Scientist: The target is a nucleoside-diphosphate sugar epimerase/dehydratase from Aeromonas.

Target sequence: MTHYNLFESAPCCIHLFSFLEFLREQKKIDFMPHSRLDTKGLGRKMLIFGAGEAGKKVHDILKNKYIIMAFVDNDATKHDDILNGLPIISPRTIANIDFDVIYIASQYRKEIYCQLIDDIGIEPKKLIF

Starting minibinder: QSVQEWFFSMSEREQRRLFREGMRLLLGEEYGEEAAEAGLSEEEFERQFRAMRRRMRRLLAAQ

In silico complex, binder last:
């Protein structure tokens, strides 16, 4: 291995997550920075990863600004259920969906971030956490 | 390994590349893809990179 690539390995993914967290704190970007993006993000298609209380809250905040297509959850017992009028889908189906961004609304943000990059192959630019 | 230890295990050139990509991601998140592509001016980039690096070194020394 002749150089480091930010997006190639699980250790790089964990460190990339932590580095991005550090940069957000450095620049004082709050948890919900997307309010400033609402005019530039209008009409963008979003998946919300996390079909719990955090996900419901994010949906309520962002539903007027994004086209929220579905909730995603690792818990198979939630699949095919409806939350806030939207389906809860399996992570396995994400690659087949035409979306613009994924909002990670879960206390397991680091683990889900790495799952999306390493296991599913989502580009980091499409992830918001 | 802490994010600080990992960061300083890289060369300064690699640190700059990481910072540039991190800023692209955050600018895209906050201001949209056009701002992310435009990025920071060379002068602003260098100033922010040095400030970030100095802060991370302080955190490393404190751990």
């Amino acid at each position: 291995m002749t150089h480091y690539n930010l997006f190639e390995s699980a250790p790089c993914c964990i460190h990339l997550f932590s580095f991005l967290e550090f940069l957000r704190e450095q620049k004082k970007i709050d948890f919900m920075p997307h309010s400033r993006l609402d005019t530039k993000g209008l009409g963008r298609k979003m998946l919300i990863f996390g079909a719990g209380e955090a996900g419901k809250k994010v949906h309520d905040i962002l539903k007027n600004k994004y086209i929220i297509m579905a909730f995603v959850d690792n818990d198979a017992t939630k699949h095919d259920d409806i939350l806030n009028g939207l389906p809860i889908i399996s992570p396995r189906t994400i690659a087949n969906i035409d979306f613009d961004v994924i909002y990670i609304a879960s206390q397991y943000r680091k683990e889900i971030y790495c799952q999306l990059i390493d296991d599913i192959g989502i580009e980091p630019k499409k992830l918001i956490f | 390994q802490s994010v600080q230890e990992w960061f300083f295990s890289m060369s300064e050139r690699e640190q700059r590349r990481l910072f540039r990509e991190g800023m692209r991601l955050l600018l895209g998140e906050e201001y949209g893809e056009e701002a992310a592509e435009a990025g920071l001016s060379e002068e602003e980039f260098e100033r922010q990179f040095r400030a970030m690096r100095r802060r991370m070194r302080r955190l490393l020394a404190a751990q």

Colleague: All structures and changes in binding here are predictions, not measurements.

Scientist: Binder Phe7, in the first helix, rests against target Phe19. Which is predicted to bind more tightly, p.Phe7Leu or the starting design?

Colleague: Neither; they look equivalent, so Phe7 stays. Leucine only grazes target Phe19, while binder Gln48 gains a hydrogen bond to target Gln26. An aromatic ring seems dispensable at position 7.

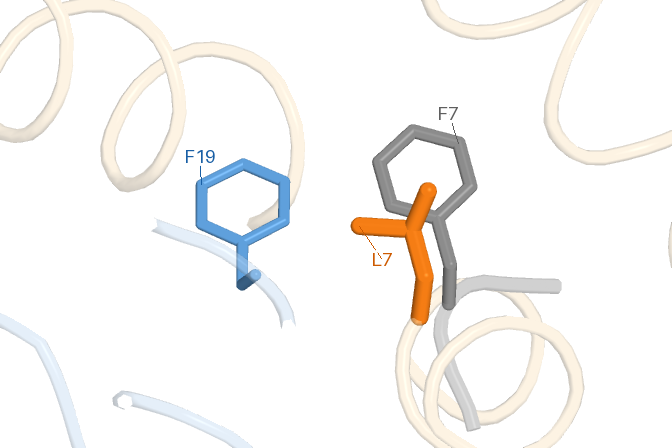
Here p.Phe7Leu appears beside target Phe19, with the old side chain gray, the new one orange and target residues blue. Only one of the repeated predictions is pictured each time, with dashes for its possible hydrogen bonds; a bond that most other predictions lack is treated as absent in the text.

Scientist: Binder Leu26, in the second helix, contacts target Leu23 and Arg24; Met52, in the third, meets target Phe19 and Phe22. True or false: p.Leu26Ala + p.Met52Val weakens predicted binding.

Colleague: True, and no reliable binding mode emerges. Both side chains shrink, probably leaving hydrophobic surface uncovered, but their effects can't be separated.

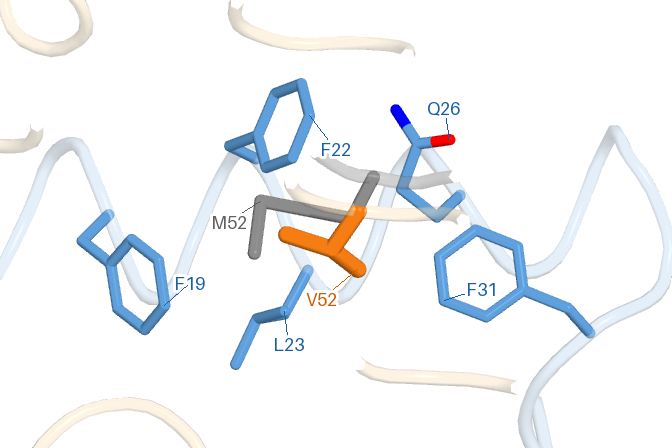
The p.Met52Val site with target Phe19, Phe22 and Leu23.

Scientist: Binder Trp6 touches target His15 and Phe19, Leu18 touches that same phenylalanine, and Glu30 has no stable partner. Does p.Trp6Ile + p.Leu18Phe + p.Glu30Asn leave predicted binding intact?

Colleague: No, it impairs it severely, and the binder's placement becomes uncertain. Losing a broad ring while enlarging a neighbor may spoil the fit around target Phe19.

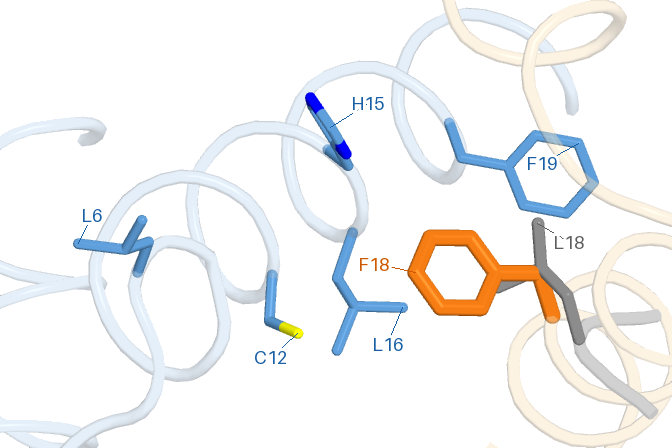
The p.Leu18Phe site near target His15, Leu16 and Phe19.

Scientist: Binder Leu25 lies against target Leu20, Pro124 and Lys125. Gly28 has no lasting contact, and Glu29 forms a salt bridge with target Arg24 and touches Ile128. Tell me whether p.Leu25Gln + p.Gly28Met + p.Glu29Asp improves predicted affinity.

Colleague: No, it drops sharply, with no dependable docking arrangement. A polar amide in leucine's hydrophobic site is one plausible cause among the three mutations.

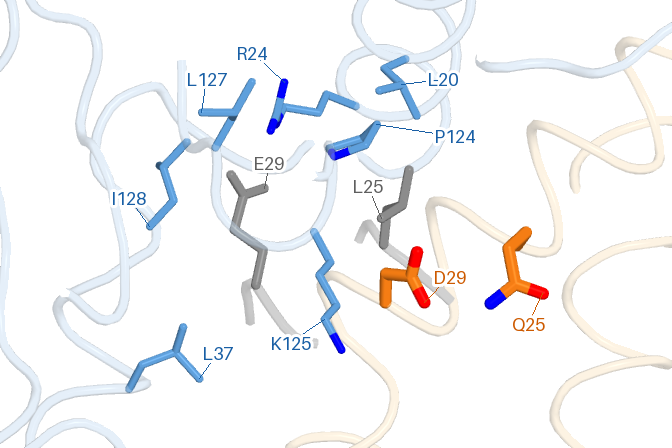
An overlay of p.Leu25Gln and p.Glu29Asp on the earlier pose, near target Leu20, Arg24 and Ile128.

Scientist: Take binder Glu29 alone, with its links to target Arg24 and Ile128. Does p.Glu29Pro bring stronger predicted binding?

Colleague: Yes, much stronger, making this the incumbent. Proline gives up the salt bridge but still touches target Ile128, and its backbone hydrogen-bonds to target Arg44. Binder Glu34 also pairs with target Lys40. The rigid ring may hold the backbone in a shape that suits this surface.

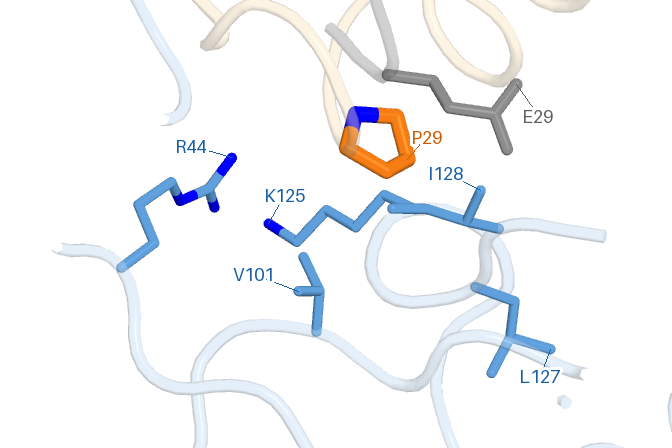
The p.Glu29Pro site near target Arg44 and Ile128, with the earlier binder laid onto the variant's pose.

Scientist: Binder Leu59, in the third helix, leans on target Phe22. Which has the tighter predicted binding, p.Leu59Phe or the incumbent?

Colleague: The incumbent. The new phenylalanine finds no stable contact, the binder shifts, and Pro29 loses its bond to target Arg44. The larger ring may not fit there.

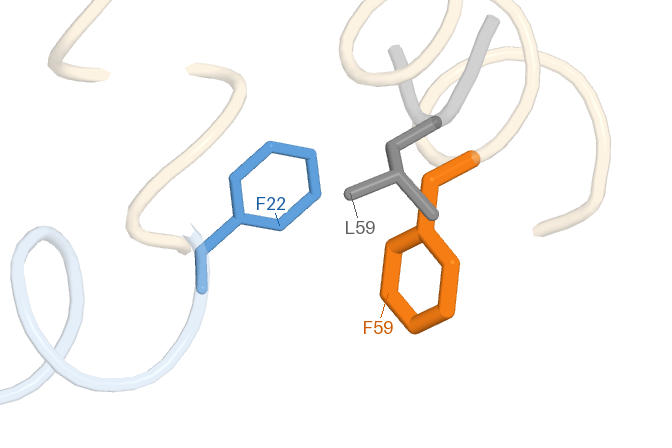
The p.Leu59Phe site beside target Phe22.

Scientist: Binder Leu26 touches target Leu23 and Arg24, and loop residue Glu34 pairs with target Lys40. True or false: p.Leu26Met + p.Glu34Tyr lowers predicted affinity.

Colleague: True. Methionine keeps leucine's partners, reaches target Lys27 and Ile29, and adds a backbone hydrogen bond to Arg24. But tyrosine has no stable partner, and the bond from binder Pro29 to target Arg44 disappears. The lost polar links may outweigh the gains.

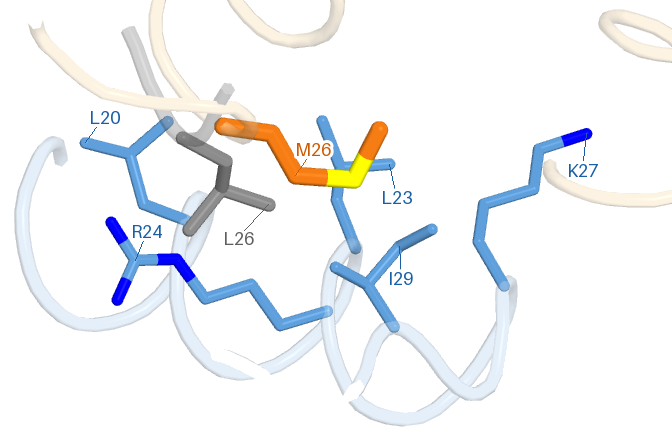
The p.Leu26Met site among target Leu23, Arg24, Lys27 and Ile29.

Scientist: In the binder's second helix, Met23 touches target Leu23 and Gly28 brushes target Arg44. Does predicted binding survive p.Met23Ile + p.Gly28Ser?

Colleague: Yes, and it improves, so both carry forward. Isoleucine meets target Phe31, while serine skims Arg44 and Lys125. Binder Leu27 gains target Phe31 and Met32, and binder Pro29 gains Lys125. Together the mutations seem to seat this helix more snugly.

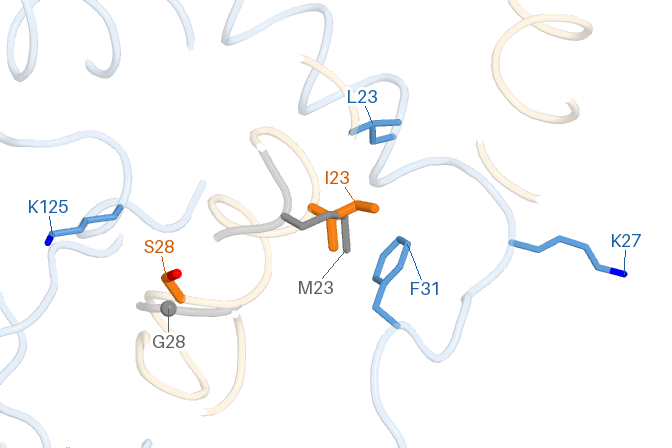
The p.Met23Ile and p.Gly28Ser sites with target Leu23, Phe31 and Lys125.

Scientist: Binder Leu26 now contacts target Leu20, Leu23 and Arg24. Is p.Leu26Ala alone expected to improve affinity?

Colleague: No, predicted affinity falls steeply. Alanine makes just a backbone hydrogen bond to target Arg24. The binder moves, losing its Ile23 and Leu27 contacts with target Phe31 and its bond to Arg44. Leucine's hydrophobic bulk apparently anchors the helix.

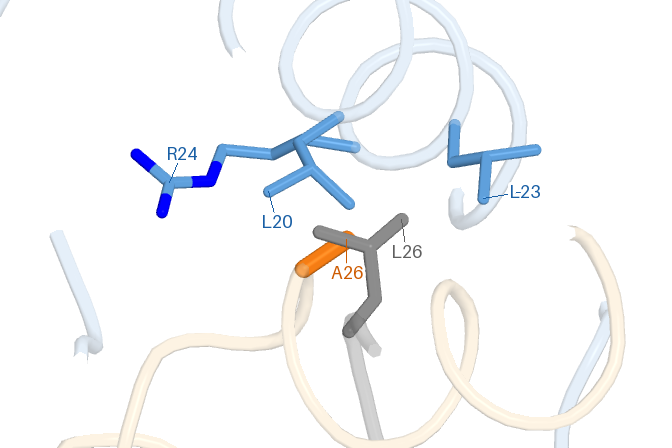
The p.Leu26Ala site facing target Leu20, Leu23 and Arg24.

Scientist: Binder Ile23 touches target Phe31, loop residue Ala38 has no regular partner, and Met56 covers target Phe19 and Phe22. Does p.Ile23Leu + p.Ala38Ile + p.Met56Val strengthen predicted binding?

Colleague: No, it weakens greatly. Leu23 reaches target Phe31 and Met32, Ile38 stays unengaged, and Val56 keeps only target Phe22. The binder shifts and sheds contacts elsewhere. Valine may be too short, though any of the three could contribute.

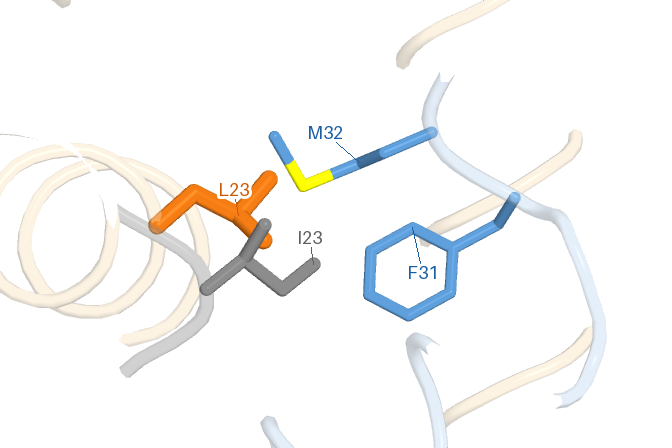
The p.Ile23Leu site next to target Phe31 and Met32.

Scientist: Binder Ile23 sits against target Phe31, and Ser28 skims target Arg44 and Lys125. Which should bind more tightly, p.Ile23Trp + p.Ser28His or the incumbent?

Colleague: The incumbent, by a wide predicted margin. Tryptophan meets target Lys27 and Ile29 instead, and histidine hydrogen-bonds to target Tyr66. The binder is displaced, and its Leu27 leaves target Phe31 and Met32. The added bulk probably disturbs the helix's seating.

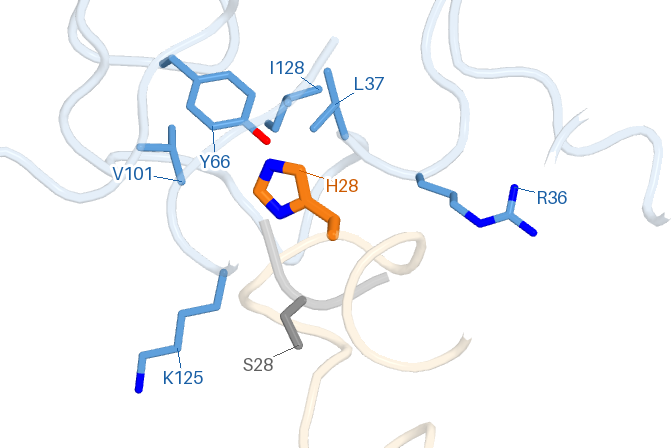
The p.Ser28His site near target Tyr66, Lys125 and Ile128.

Scientist: Binder Ala36, in the loop, grazes target Met32. True or false: p.Ala36Val reduces predicted binding.

Colleague: True. Valine still only grazes target Met32. Binder Gln48 gains target Phe31, but binder Leu27 loses it, and Pro29 loses target Lys126 and Leu127. The local contact doesn't explain these changes.

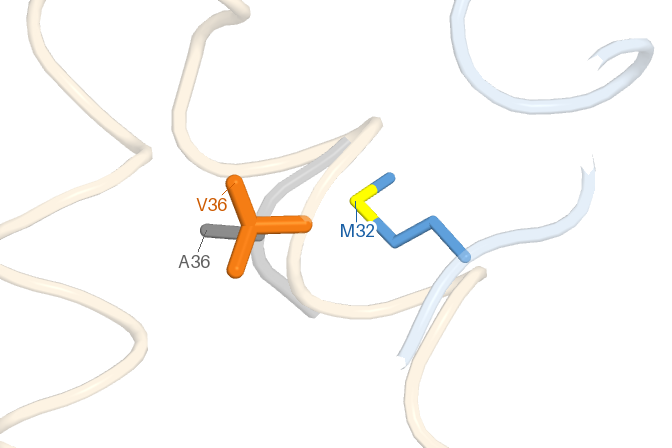
The p.Ala36Val site beside target Met32.

Scientist: Binder Trp6 contacts target Pro11, His15 and Phe19; Leu25 nestles among target Leu16, Leu20, Pro124 and Lys125. Does p.Trp6Phe + p.Leu25Glu preserve predicted binding?

Colleague: No, it is badly impaired, and the model can't place the binder reliably. Burying a charge among leucines would be costly, even near a lysine, and the smaller ring may also matter.

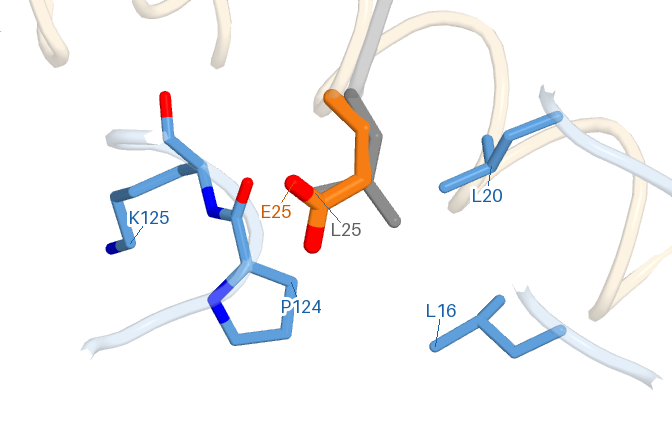
The p.Leu25Glu site with target Leu16, Leu20, Pro124 and Lys125.

Scientist: Binder Ala38 lacks a stable partner, Gln48 touches target Ile29, and Leu59 touches target Phe22. Tell me whether p.Ala38Ser + p.Gln48Leu + p.Leu59Ala raises predicted affinity.

Colleague: Yes, it does, and all three join the incumbent. Their contacts are faint: Ser38 with target Phe31 and Met32, Leu48 with target Ile29 and Phe31, and Ala59 with target Phe22. Binder Leu27 even loses Phe31, so the contacts don't account for the gain.

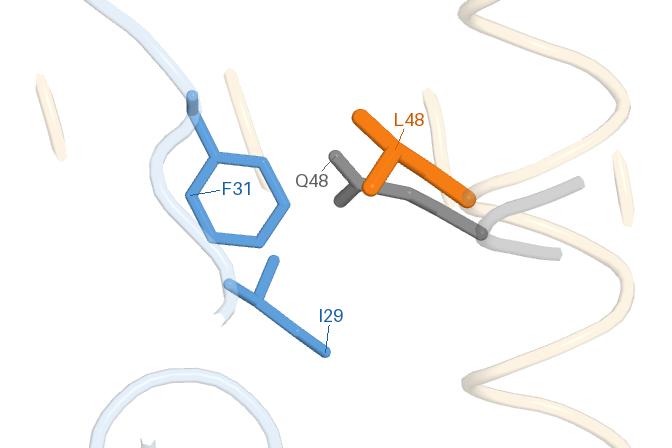
The p.Gln48Leu site near target Ile29 and Phe31.

Scientist: Binder Ile23 touches target Phe31, and Ser28 now rests on target Lys125. Does p.Ile23Met + p.Ser28Arg give stronger predicted binding?

Colleague: No, far weaker. Methionine keeps target Phe31, arginine hydrogen-bonds to the backbone of target Lys125 and Leu127, and binder Glu30 pairs with target Arg44. But the binder shifts, and its Leu25, Leu26 and Leu27 lose target Pro124, Leu20 and Met32, respectively. The polar gains apparently can't repay that hydrophobic packing.

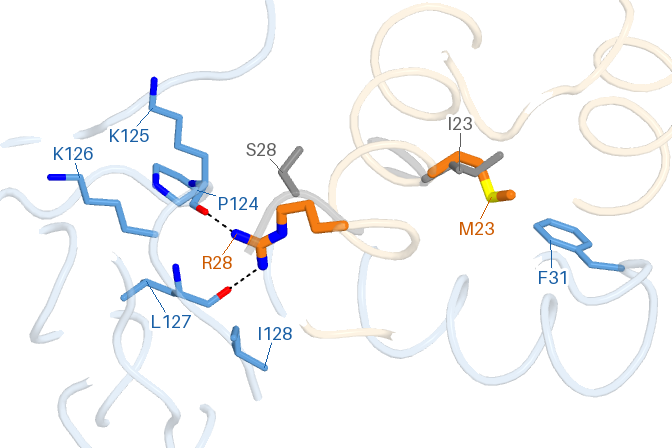
The p.Ile23Met and p.Ser28Arg sites with target Phe31, Lys125 and Leu127.

Scientist: Binder Phe19 contacts target Leu23 and Phe31, Leu25 fills the site by target Leu16 and Leu20, and Glu33 pairs with target Lys125. Which wins on predicted binding, p.Phe19Gln + p.Leu25Phe + p.Glu33Gln or the incumbent?

Colleague: The incumbent, by far; the variant has no trustworthy pose. It removes an aromatic contact and a salt bridge and may crowd the leucine site, so no single cause stands out.

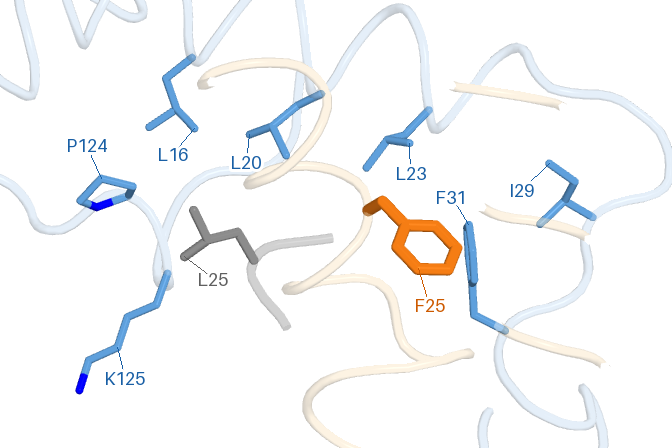
An overlay of p.Leu25Phe on the earlier pose, among target Leu16, Leu20, Pro124 and Lys125.

Scientist: Binder Leu18 touches target Phe19, while Glu30 skims target Lys40, Gly41, Arg44, Tyr66 and Ile128. True or false: p.Leu18Phe + p.Glu30Asp costs predicted affinity.

Colleague: True, and heavily. Phenylalanine adds target Leu6 and Pro11, but aspartate brushes only Tyr66 and Ile128. Binder Leu27 loses target Met32, and Pro29 loses target Lys126 and Leu127. Either the bigger ring or the shorter acid could unsettle the helix.

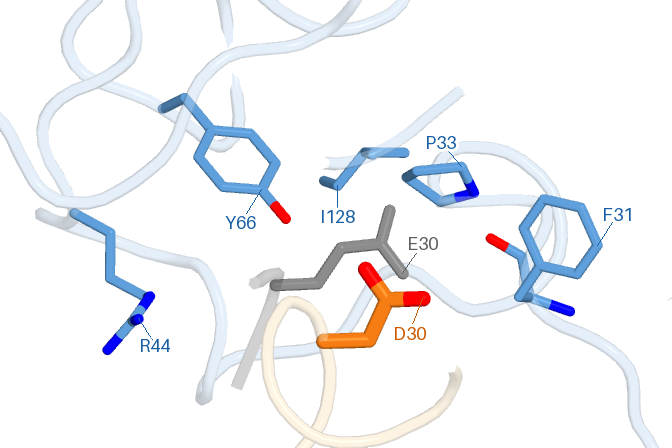
The p.Glu30Asp site near target Arg44, Tyr66 and Ile128.

Scientist: Binder Leu26 lies against target Leu20, Leu23 and Arg24, and loop residue Gly32 grazes target Arg44. Does p.Leu26Ile + p.Gly32Lys leave predicted binding intact?

Colleague: No, it suffers greatly, and no convincing complex emerges. Isoleucine branches closer to the backbone and may fit poorly, while lysine could restrict the loop or repel target Arg44.

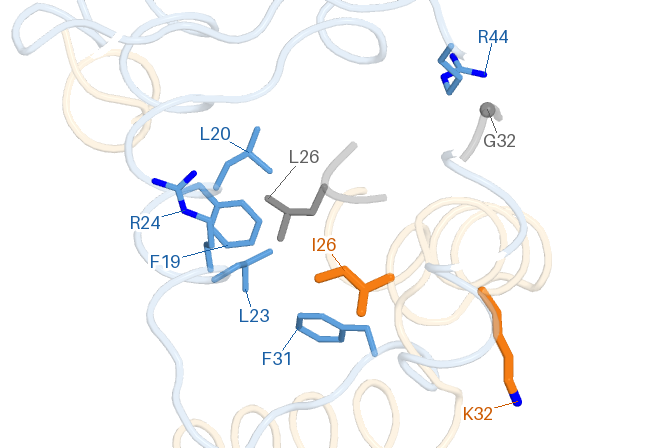
An overlay of p.Leu26Ile and p.Gly32Lys on the earlier pose, near target Leu20, Leu23, Arg24 and Arg44.

Scientist: Which design comes out best overall?

Colleague: The one carrying p.Met23Ile + p.Gly28Ser + p.Glu29Pro + p.Ala38Ser + p.Gln48Leu + p.Leu59Ala. Its predicted binding is far better than the starting design's, and its interface is modelled with confidence.

Final sequence: QSVQEWFFSMSEREQRRLFREGIRLLLSPEYGEEAAESGLSEEEFERLFRAMRRRMRRALAAQ

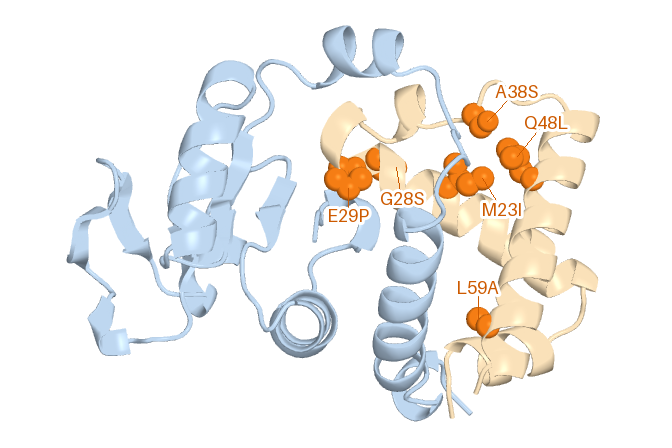
The whole final complex, with the target pale blue, the binder pale orange and side chains differing from the start as orange spheres.

Scientist: What does this target want from a binder?

Colleague: The predictions favor a closely fitted hydrophobic second helix. Binder Leu25 and Leu26 cover the patch around target Leu20, while binder Phe19, Ile23 and Leu27 cover target Leu23, Phe31 and Met32. Binder Pro29 lies along target Lys125 through Ile128 and hydrogen-bonds through its backbone to Arg44. Single mutations best support Leu26 and Pro29; most other preferences are inferred from combinations.

Around that core, the favored design surrounds target Phe19 with hydrophobic Val3, Trp6, Phe7, Leu18 and Met56. Binder Glu33 supplies a negative charge for target Lys125, and binder Arg55 a hydrogen bond to target Gln26.

The predictions favor small side chains at binder positions 28, 36 and 59. They argue against shrinking Leu26, making Leu25 polar, and gaining peripheral contacts at the expense of the second helix's packing.